Fitting a nanobody to an acidic and aromatic surface

A surface that mixes carboxylates with aromatic rings poses two problems for a binder. Charged groups need polar partners to replace the water they lose, while rings need close, well-shaped packing. The site considered here, on a DUF4176 domain-containing protein from Fibrobacter, presented both. The target sequence, possibly a single domain of that protein, was: MINGNYVEFLDNLNYGEEMYLKYKGKIYFVEGWHETKDPSKYFMCCFLVKGETEGQDKEYLWKTYKASLSECAQEFLEQPIFEGKKLPEIEREVEWVDDELG

The starting nanobody was: EVQLVESGGGLVQAGGSLRLFCAASGFSVRYYRTAWLRQAPGKRREWVATIFVTGTTNYADSVKDRFTISRDNAKNTVSLQMNSLKPEDTAIYFCARPKYFLDGEFSVVAKYWGQGTQVTVSS

Predicted starting complex, target first:
Amino acid sequence: MINGNYVEFLDNLNYGEEMYLKYKGKIYFVEGWHETKDPSKYFMCCFLVKGETEGQDKEYLWKTYKASLSECAQEFLEQPIFEGKKLPEIEREVEWVDDELG
Amino acid sequence: EVQLVESGGGLVQAGGSLRLFCAASGFSVRYYRTAWLRQAPGKRREWVATIFVTGTTNYADSVKDRFTISRDNAKNTVSLQMNSLKPEDTAIYFCARPKYFLDGEFSVVAKYWGQGTQVTVSS
């Protein structure tokens, strides 16, 4: 479980909360937001933090647009983007980094 | 603990400019998105602008091209430059670290809010 809080993590994912995840020495960032150019759509993305976060919107590991953040979250959990694995498969080895990188 | 403190509000004539400041503590504005929201009397709180972790910015249509959100990572502050102000911009302005709401209506449910700063635009 992500620091023993996987249910809370899933809740925050459905809210589009910004979350930093550490796995095998790498830091991943995930967030969701309402698409401003199409108010009927929601955006969710994940990228690997490579030091500075400025400009990393050009190197997404995954991104999606759906009718809801819940649908975005469901797709996120199916992506084999964590060293080739899906988050549910490895979440017990993942550290949910709260407010700190590091 | 997380805190957000707004400042810079006041009375300004229509067509004028004002700059709002948000001082954050307990988290880094470099690593978390920050938004400005406003609430006019008798109205629901509405989203104004967001600056994302990547430096990308988004604006409500009503303020686009008039307002600019920016941040200073060294001072841990976010600011809102408001130009070409209109009486319709009169509101209490809030700085927030937002969480997004899932009920199918566009809204910003802030995880943490400031106390707000009053902006009054006279004709």

All structures and effects on binding were computed, not measured, and reflect a prediction model's assessment of the interface. Residues are numbered sequentially along each chain, without an antibody numbering scheme. Each design was built from and compared with the best so far, called the reference.

The first design carried R33N in CDR1. The binder's Arg33 had formed salt bridges with target Glu18 and Glu31 and hydrogen bonds to the backbone of Gly16 and Gly32. The swap was computed to be unfavorable. Asparagine still contacted both glutamates, but the salt bridges and glycine bonds disappeared, probably because it lacked arginine's charge and reach.

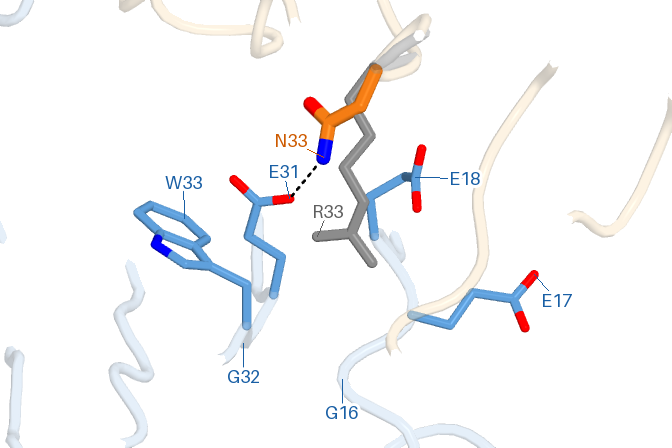
R33N is shown with the old side chain in gray, the new one in orange, and target residues, including Glu18 and Glu31, in blue. The close-ups each come from a single predicted structure, whose polar contacts are dashed; only those that persist from model to model count as bonds in the text.

The next design combined T54D in CDR2 with E105D in CDR3. Binder Thr54 had rested against target Phe47 and Asp57, while Glu105 had grazed target Tyr42. The pair ranked better and became the reference. Asp54 met target Lys58 and hydrogen-bonded to Tyr60, Asp105 made no lasting contact, and binder Arg30 gained a salt bridge to target Asp57. A carboxylate near a lysine plausibly helped, although neither swap was tested alone.

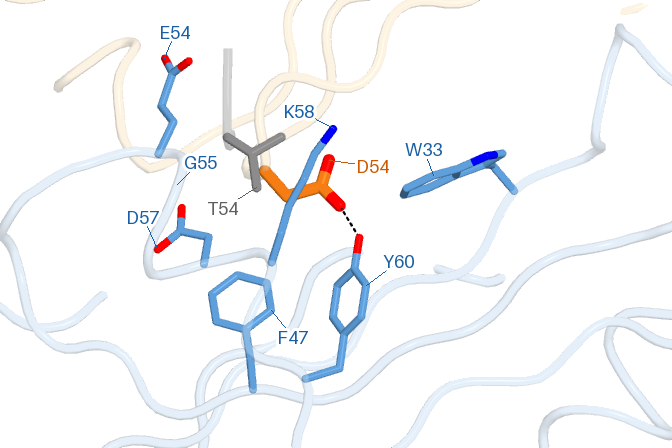
T54D is shown with target Phe47, Asp57, Lys58 and Tyr60.

V53Y and Y59N were then made in CDR2, where Val53 had contacted target Phe29 and Tyr59 had brushed target Thr36. The calculation strongly disfavored them. Tyr53 additionally reached target Phe47 and Thr53, Asn59 had no stable partner, and binder Arg30 lost its salt bridge. The larger ring may have gained its contacts at its neighbors' expense.

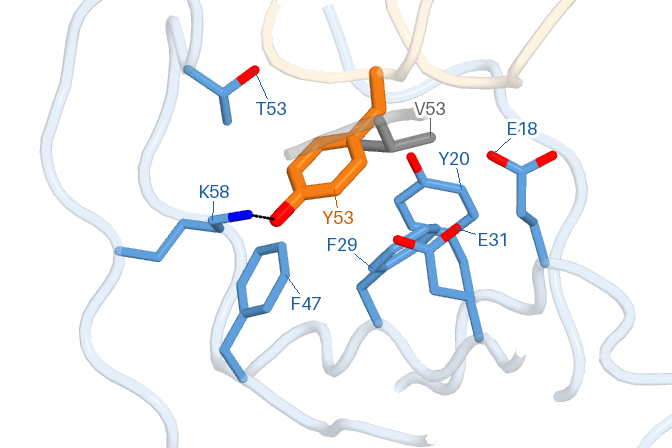
V53Y is shown with target Phe29, Phe47 and Thr53.

Another design paired Y32K in CDR1 with D54L. Binder Tyr32 had touched target Glu18 and Asp99 and bonded to the Asp98 backbone, and binder Asp54 had bonded to target Tyr60. It ranked worse. Lys32 formed a salt bridge with target Asp99, and Leu54 lay against target Phe47, Lys58 and Tyr60. These gains apparently did not repay the lost hydrogen bonds and ring packing.

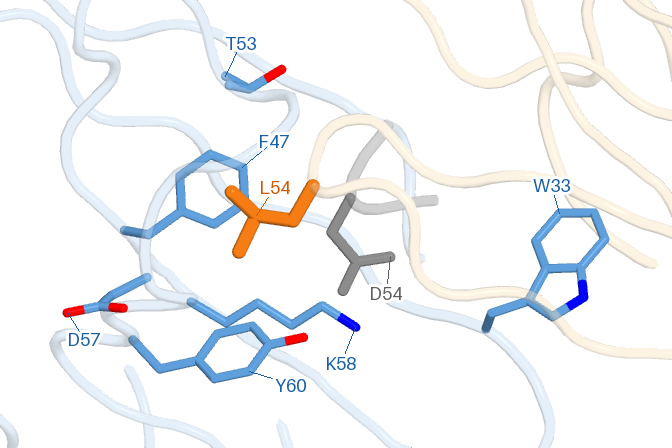
D54L is shown with target Phe47, Lys58 and Tyr60.

T56I replaced a CDR2 threonine that had leaned on target Trp33. This swap was expected to hurt. Isoleucine only skimmed target Tyr60, and binder Asn58 lost a hydrogen bond to target Thr36, suggesting that a small polar residue seated this loop better.

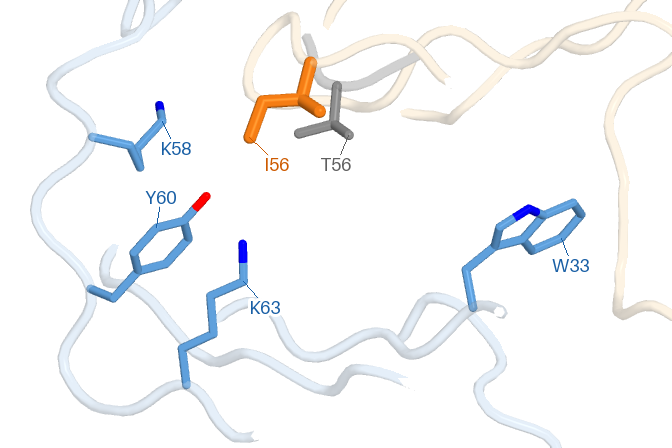
T56I is shown with target Trp33, Lys58 and Tyr60.

R30Y in CDR1 was tried with T56V. Binder Arg30 had engaged the target's Thr53 backbone, Glu54 and Asp57, and Thr56 had touched target Trp33. The design ranked far worse. The binder shifted, leaving Tyr30 in marginal contact with target Glu54 and Val56 with target Tyr60. Removing a positive charge from this acidic patch was a likely cost, though it could not be separated from the threonine's loss.

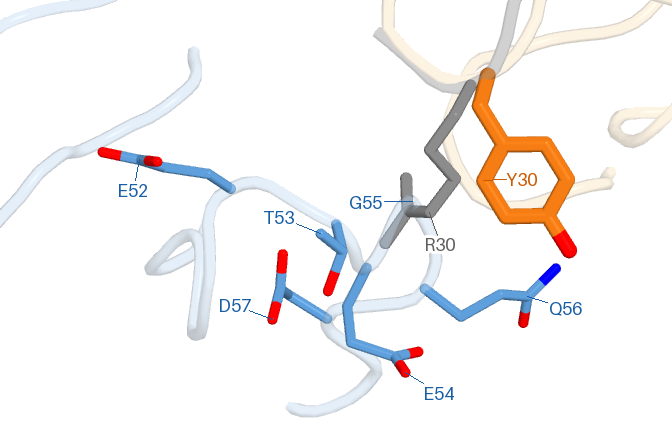
R30Y is shown with target Thr53, Glu54 and Asp57.

In CDR3, K99R altered a lysine lying against target Glu17. The calculation was essentially indifferent, and the reference was kept. Arg99 added a salt bridge to that glutamate, and binder Arg97 gained one to target Asp99. Such pairs may earn little more than they cost in lost hydration.

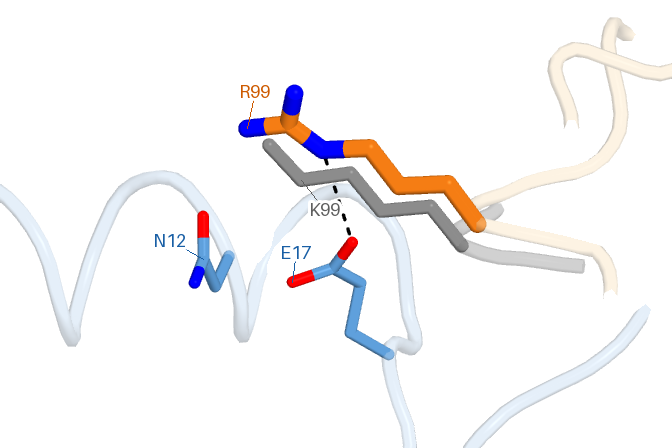
K99R is shown with target Asn12 and Glu17.

N58H in CDR2 came with L102P in CDR3. Asn58 had hydrogen-bonded to target Thr36 and the His34 backbone, while Leu102 had scarcely reached target Tyr15. The combination was computed to be highly unfavorable. In a shifted pose, His58 touched Thr36 without either bond, and Pro102 settled against Tyr15. The missing amide, a proline-constrained loop, or both could have been responsible.

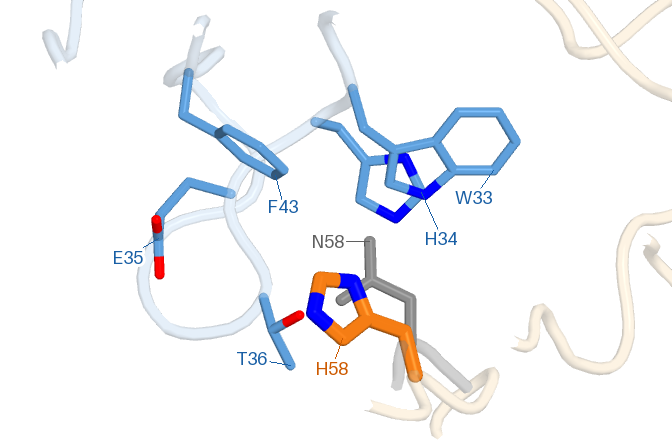
N58H is shown with target His34, Thr36 and Phe43.

Y32P and D54N replaced the binder's ring beside target Glu18 and Asp99 and its carboxylate beside target Lys58 and Tyr60. Together they were expected to hurt greatly. Asn54 kept the Tyr60 bond, but Pro32 made only faint contacts, the binder moved, and its Tyr31 lost a backbone hydrogen bond to target Tyr20. Proline may have distorted CDR1.

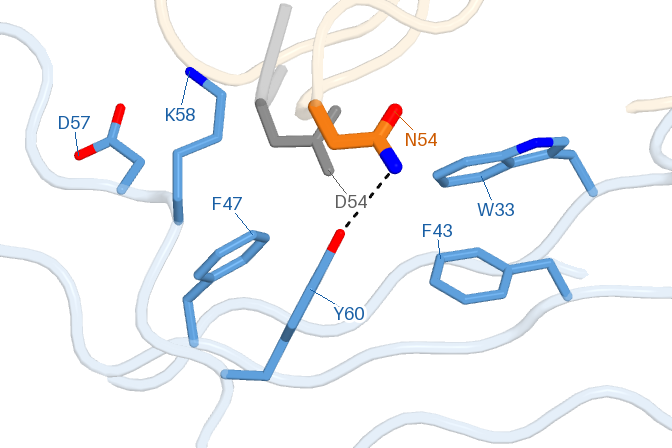
D54N is shown with target Trp33, Lys58 and Tyr60.

R33Q returned to the arginine that held target Glu18, Glu31 and the two glycine backbones. It ranked far worse. The nanobody adopted a different pose, with Gln33 against target Trp33 and Glu35 and bonded to the His34 backbone. With both neutral amides disfavored, the charged guanidinium group appeared to be important for anchoring the binder.

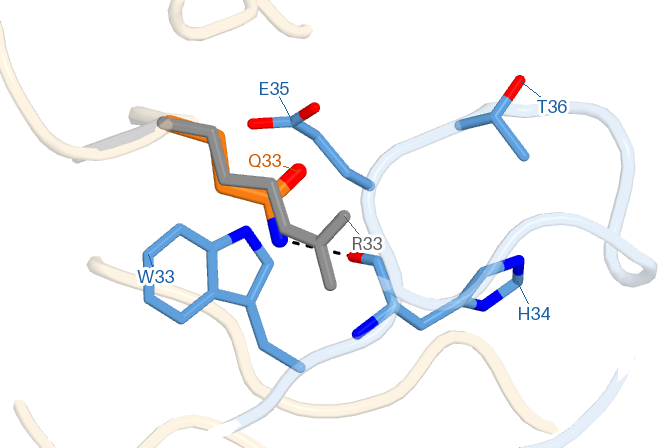
R33Q is shown with target Trp33, His34 and Glu35, the old binder being laid onto the new pose.

Y31R and N58Q were introduced together. Binder Tyr31 had met target Tyr20 through packing and a backbone hydrogen bond, and Asn58 had bonded to target His34 and Thr36. The calculation favored this design, which became the reference. Arg31 preserved the Tyr20 contacts and added a salt bridge to target Glu52 and a bond to the Gly51 backbone. Gln58 kept asparagine's bonds and also reached the Thr36 backbone. Either the added charge or the longer amide could have contributed.

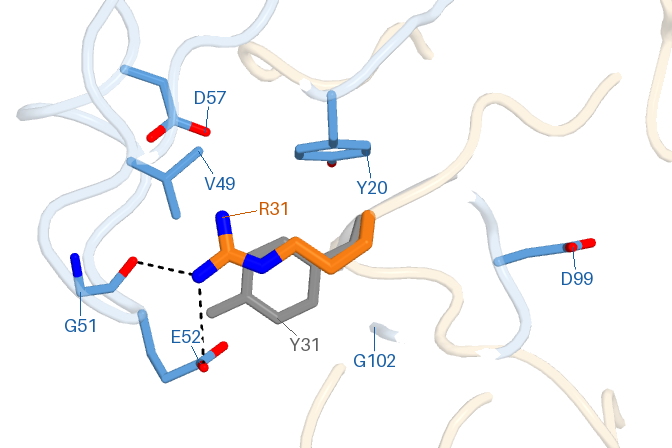
Y31R is shown with target Tyr20, Gly51 and Glu52.

The following design joined R31Y to T56I, changing the binder's partners for target Tyr20, Gly51 and Glu52 and for target Trp33, respectively. It was computed to be unfavorable. Tyr31 retained the backbone bond to Tyr20 but lacked arginine's other polar contacts, and Ile56 again only grazed target Tyr60. Since T56I had been disfavored alone, the tyrosine's share was uncertain.

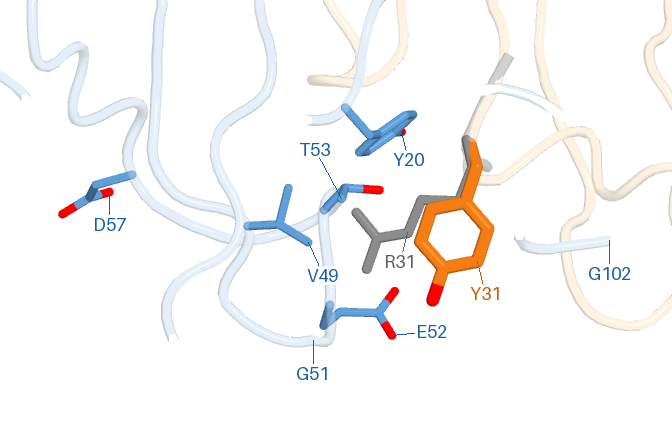
R31Y is shown with target Tyr20, Glu52 and Thr53.

R31N changed only the arginine facing target Tyr20, Gly51 and Glu52. It was strongly disfavored by the calculation. Asn31 held on to Tyr20 and touched target Leu101, but the Gly51 and Glu52 interactions vanished, as did the salt bridge from binder Arg30 to target Asp57. A long cation here seemed to support the neighboring CDR1 contacts as well as its own.

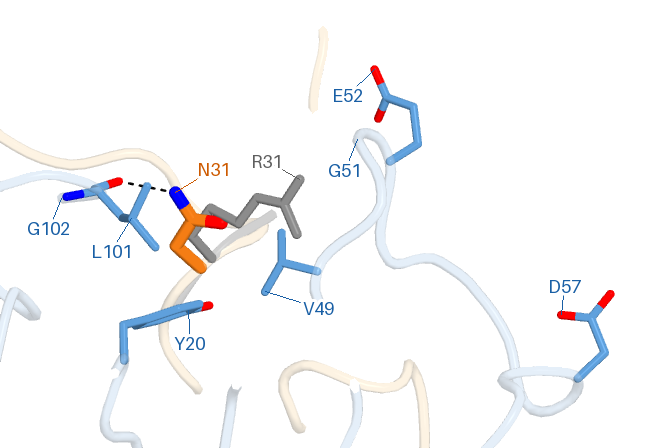
R31N is shown with target Tyr20, Glu52 and Leu101.

R31Y was next combined with Q58H, replacing the same arginine and the glutamine bonded to target His34 and Thr36. The result ranked far worse. Tyr31 lay against target Tyr20 and Leu101, and His58 against target Thr36 and Phe43. At both positions, rings appeared to be poor substitutes for the polar interactions they displaced.

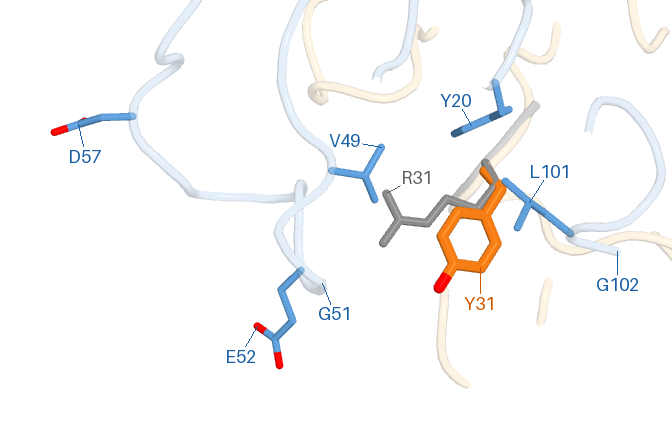
R31Y is shown with target Tyr20, Gly51, Glu52 and Leu101.

Y32H exchanged a binder tyrosine that by then contacted target Glu18, Tyr20 and Asp99. The swap was expected to help and was carried forward. His32 hydrogen-bonded to Glu18, binder Arg31 gained a salt bridge to target Asp57, and binder Thr56 bonded to target Lys58, although binder Arg33 lost its salt bridge to Glu18. A smaller polar ring may have let CDR1 settle more comfortably among the acids.

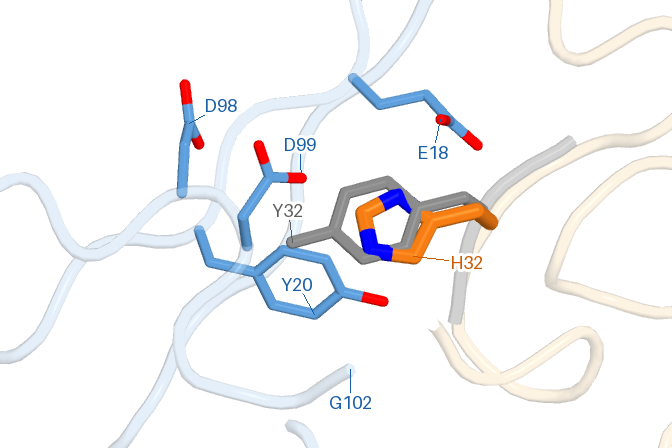
Y32H is shown with target Glu18, Tyr20 and Asp99.

F52R and V53I altered adjacent CDR2 residues that had rested on target Trp33 and Phe29, respectively. They were computed to be very unfavorable. Arg52 paired with target Glu31, and Ile53 extended to target Phe47 and Thr53, but the pose shifted and binder Arg30 and Arg31 both lost their salt bridges to target Asp57. Added charge or bulk in this aromatic patch may have dislodged CDR1.

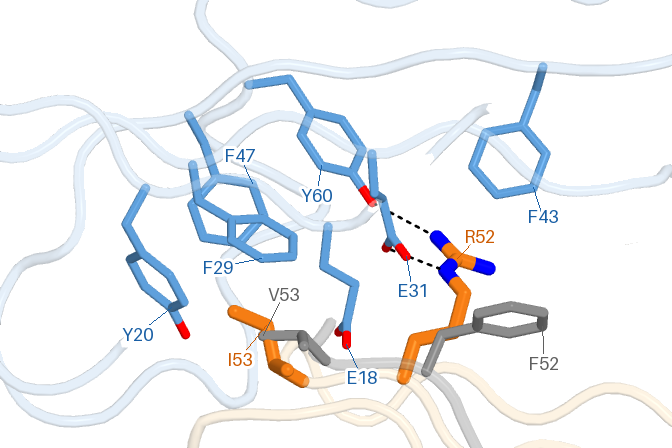
V53I and F52R are shown with target Phe29, Glu31, Phe43 and Phe47.

F106Q and V108I changed two CDR3 residues with no persistent target contact. The design ranked better and became the reference. Gln106 remained without a partner, whereas Ile108 reached target Trp33, as did binder Arg33 and framework Trp47. Binder His32 lost its bond to target Glu18, and Thr56 lost its contacts with target Trp33 and Lys58. Fuller enclosure of the target's tryptophan was a plausible benefit, but the swaps were not separated.

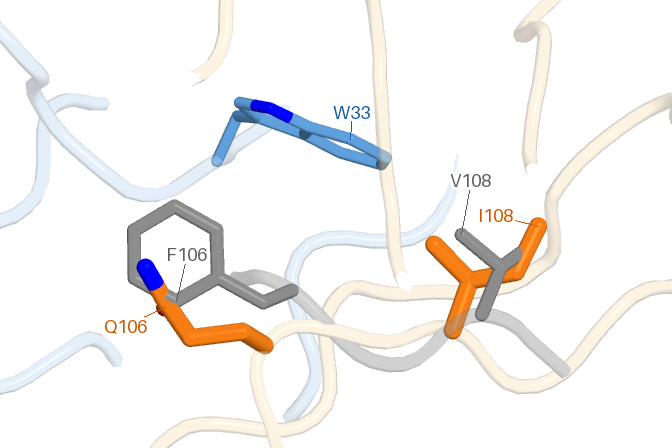
F106Q and V108I are shown with target Trp33.

F101N replaced a CDR3 phenylalanine lying against target Trp33 and His34. The calculation disfavored it. Asparagine hardly reached either ring, and binder Arg33 and Trp47 also withdrew from Trp33, suggesting that the phenyl ring helped hold this cluster together.

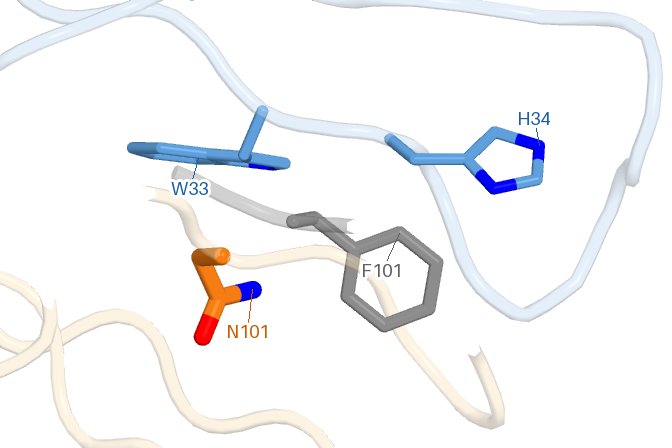
F101N is shown with target Trp33 and His34.

The best design overall was therefore the one that introduced F106Q and V108I, having inherited Y31R, Y32H, T54D, N58Q and E105D. It ranked far better than the start, and its interface was predicted with confidence. Its sequence was: EVQLVESGGGLVQAGGSLRLFCAASGFSVRRHRTAWLRQAPGKRREWVATIFVDGTTQYADSVKDRFTISRDNAKNTVSLQMNSLKPEDTAIYFCARPKYFLDGDQSIVAKYWGQGTQVTVSS

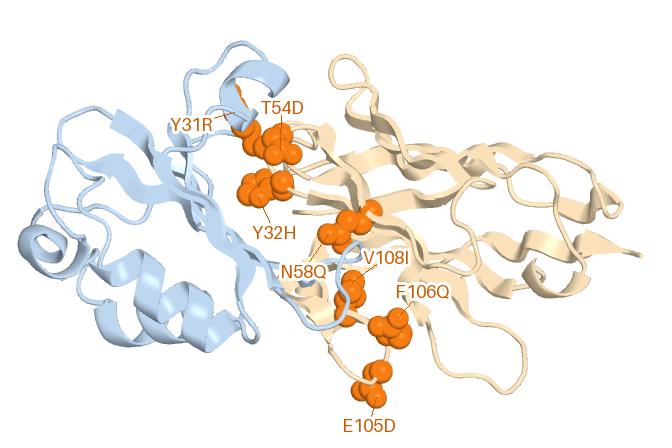
The whole final complex is shown with the target in pale blue, the binder in pale orange, and side chains that differ from the start as orange spheres.

For the target's acidic regions, the predictions favored arginines at binder positions 30, 31 and 33. In the best design, the first two paired with target Asp57 and the third with Glu31, with single swaps supporting positions 31 and 33. Histidine was preferred to tyrosine at position 32. The favored CDR2 offered Asp54 to target Lys58 and Tyr60, and Gln58 to target Trp33, His34 and Thr36, although both preferences rested on paired swaps. For the aromatic region, the predictions favored ring-bearing or aliphatic side chains, with binder Trp47, Phe52, Phe101 and Ile108 around target Trp33, and a compact Val53 against target Phe29 and Phe47.

The calculations argued against neutral amides in place of binder Arg31, Arg33 or Phe101, and against isoleucine in place of Thr56. Paired swaps also cast doubt on tyrosine at 30, lysine at 32, proline at 32 or 102, arginine at 52, larger residues at 53 and histidine at 58. An extra salt bridge or more packing did not by itself improve predicted binding, and designs that gained contacts while breaking the link between binder Arg30 and target Asp57 consistently ranked worse.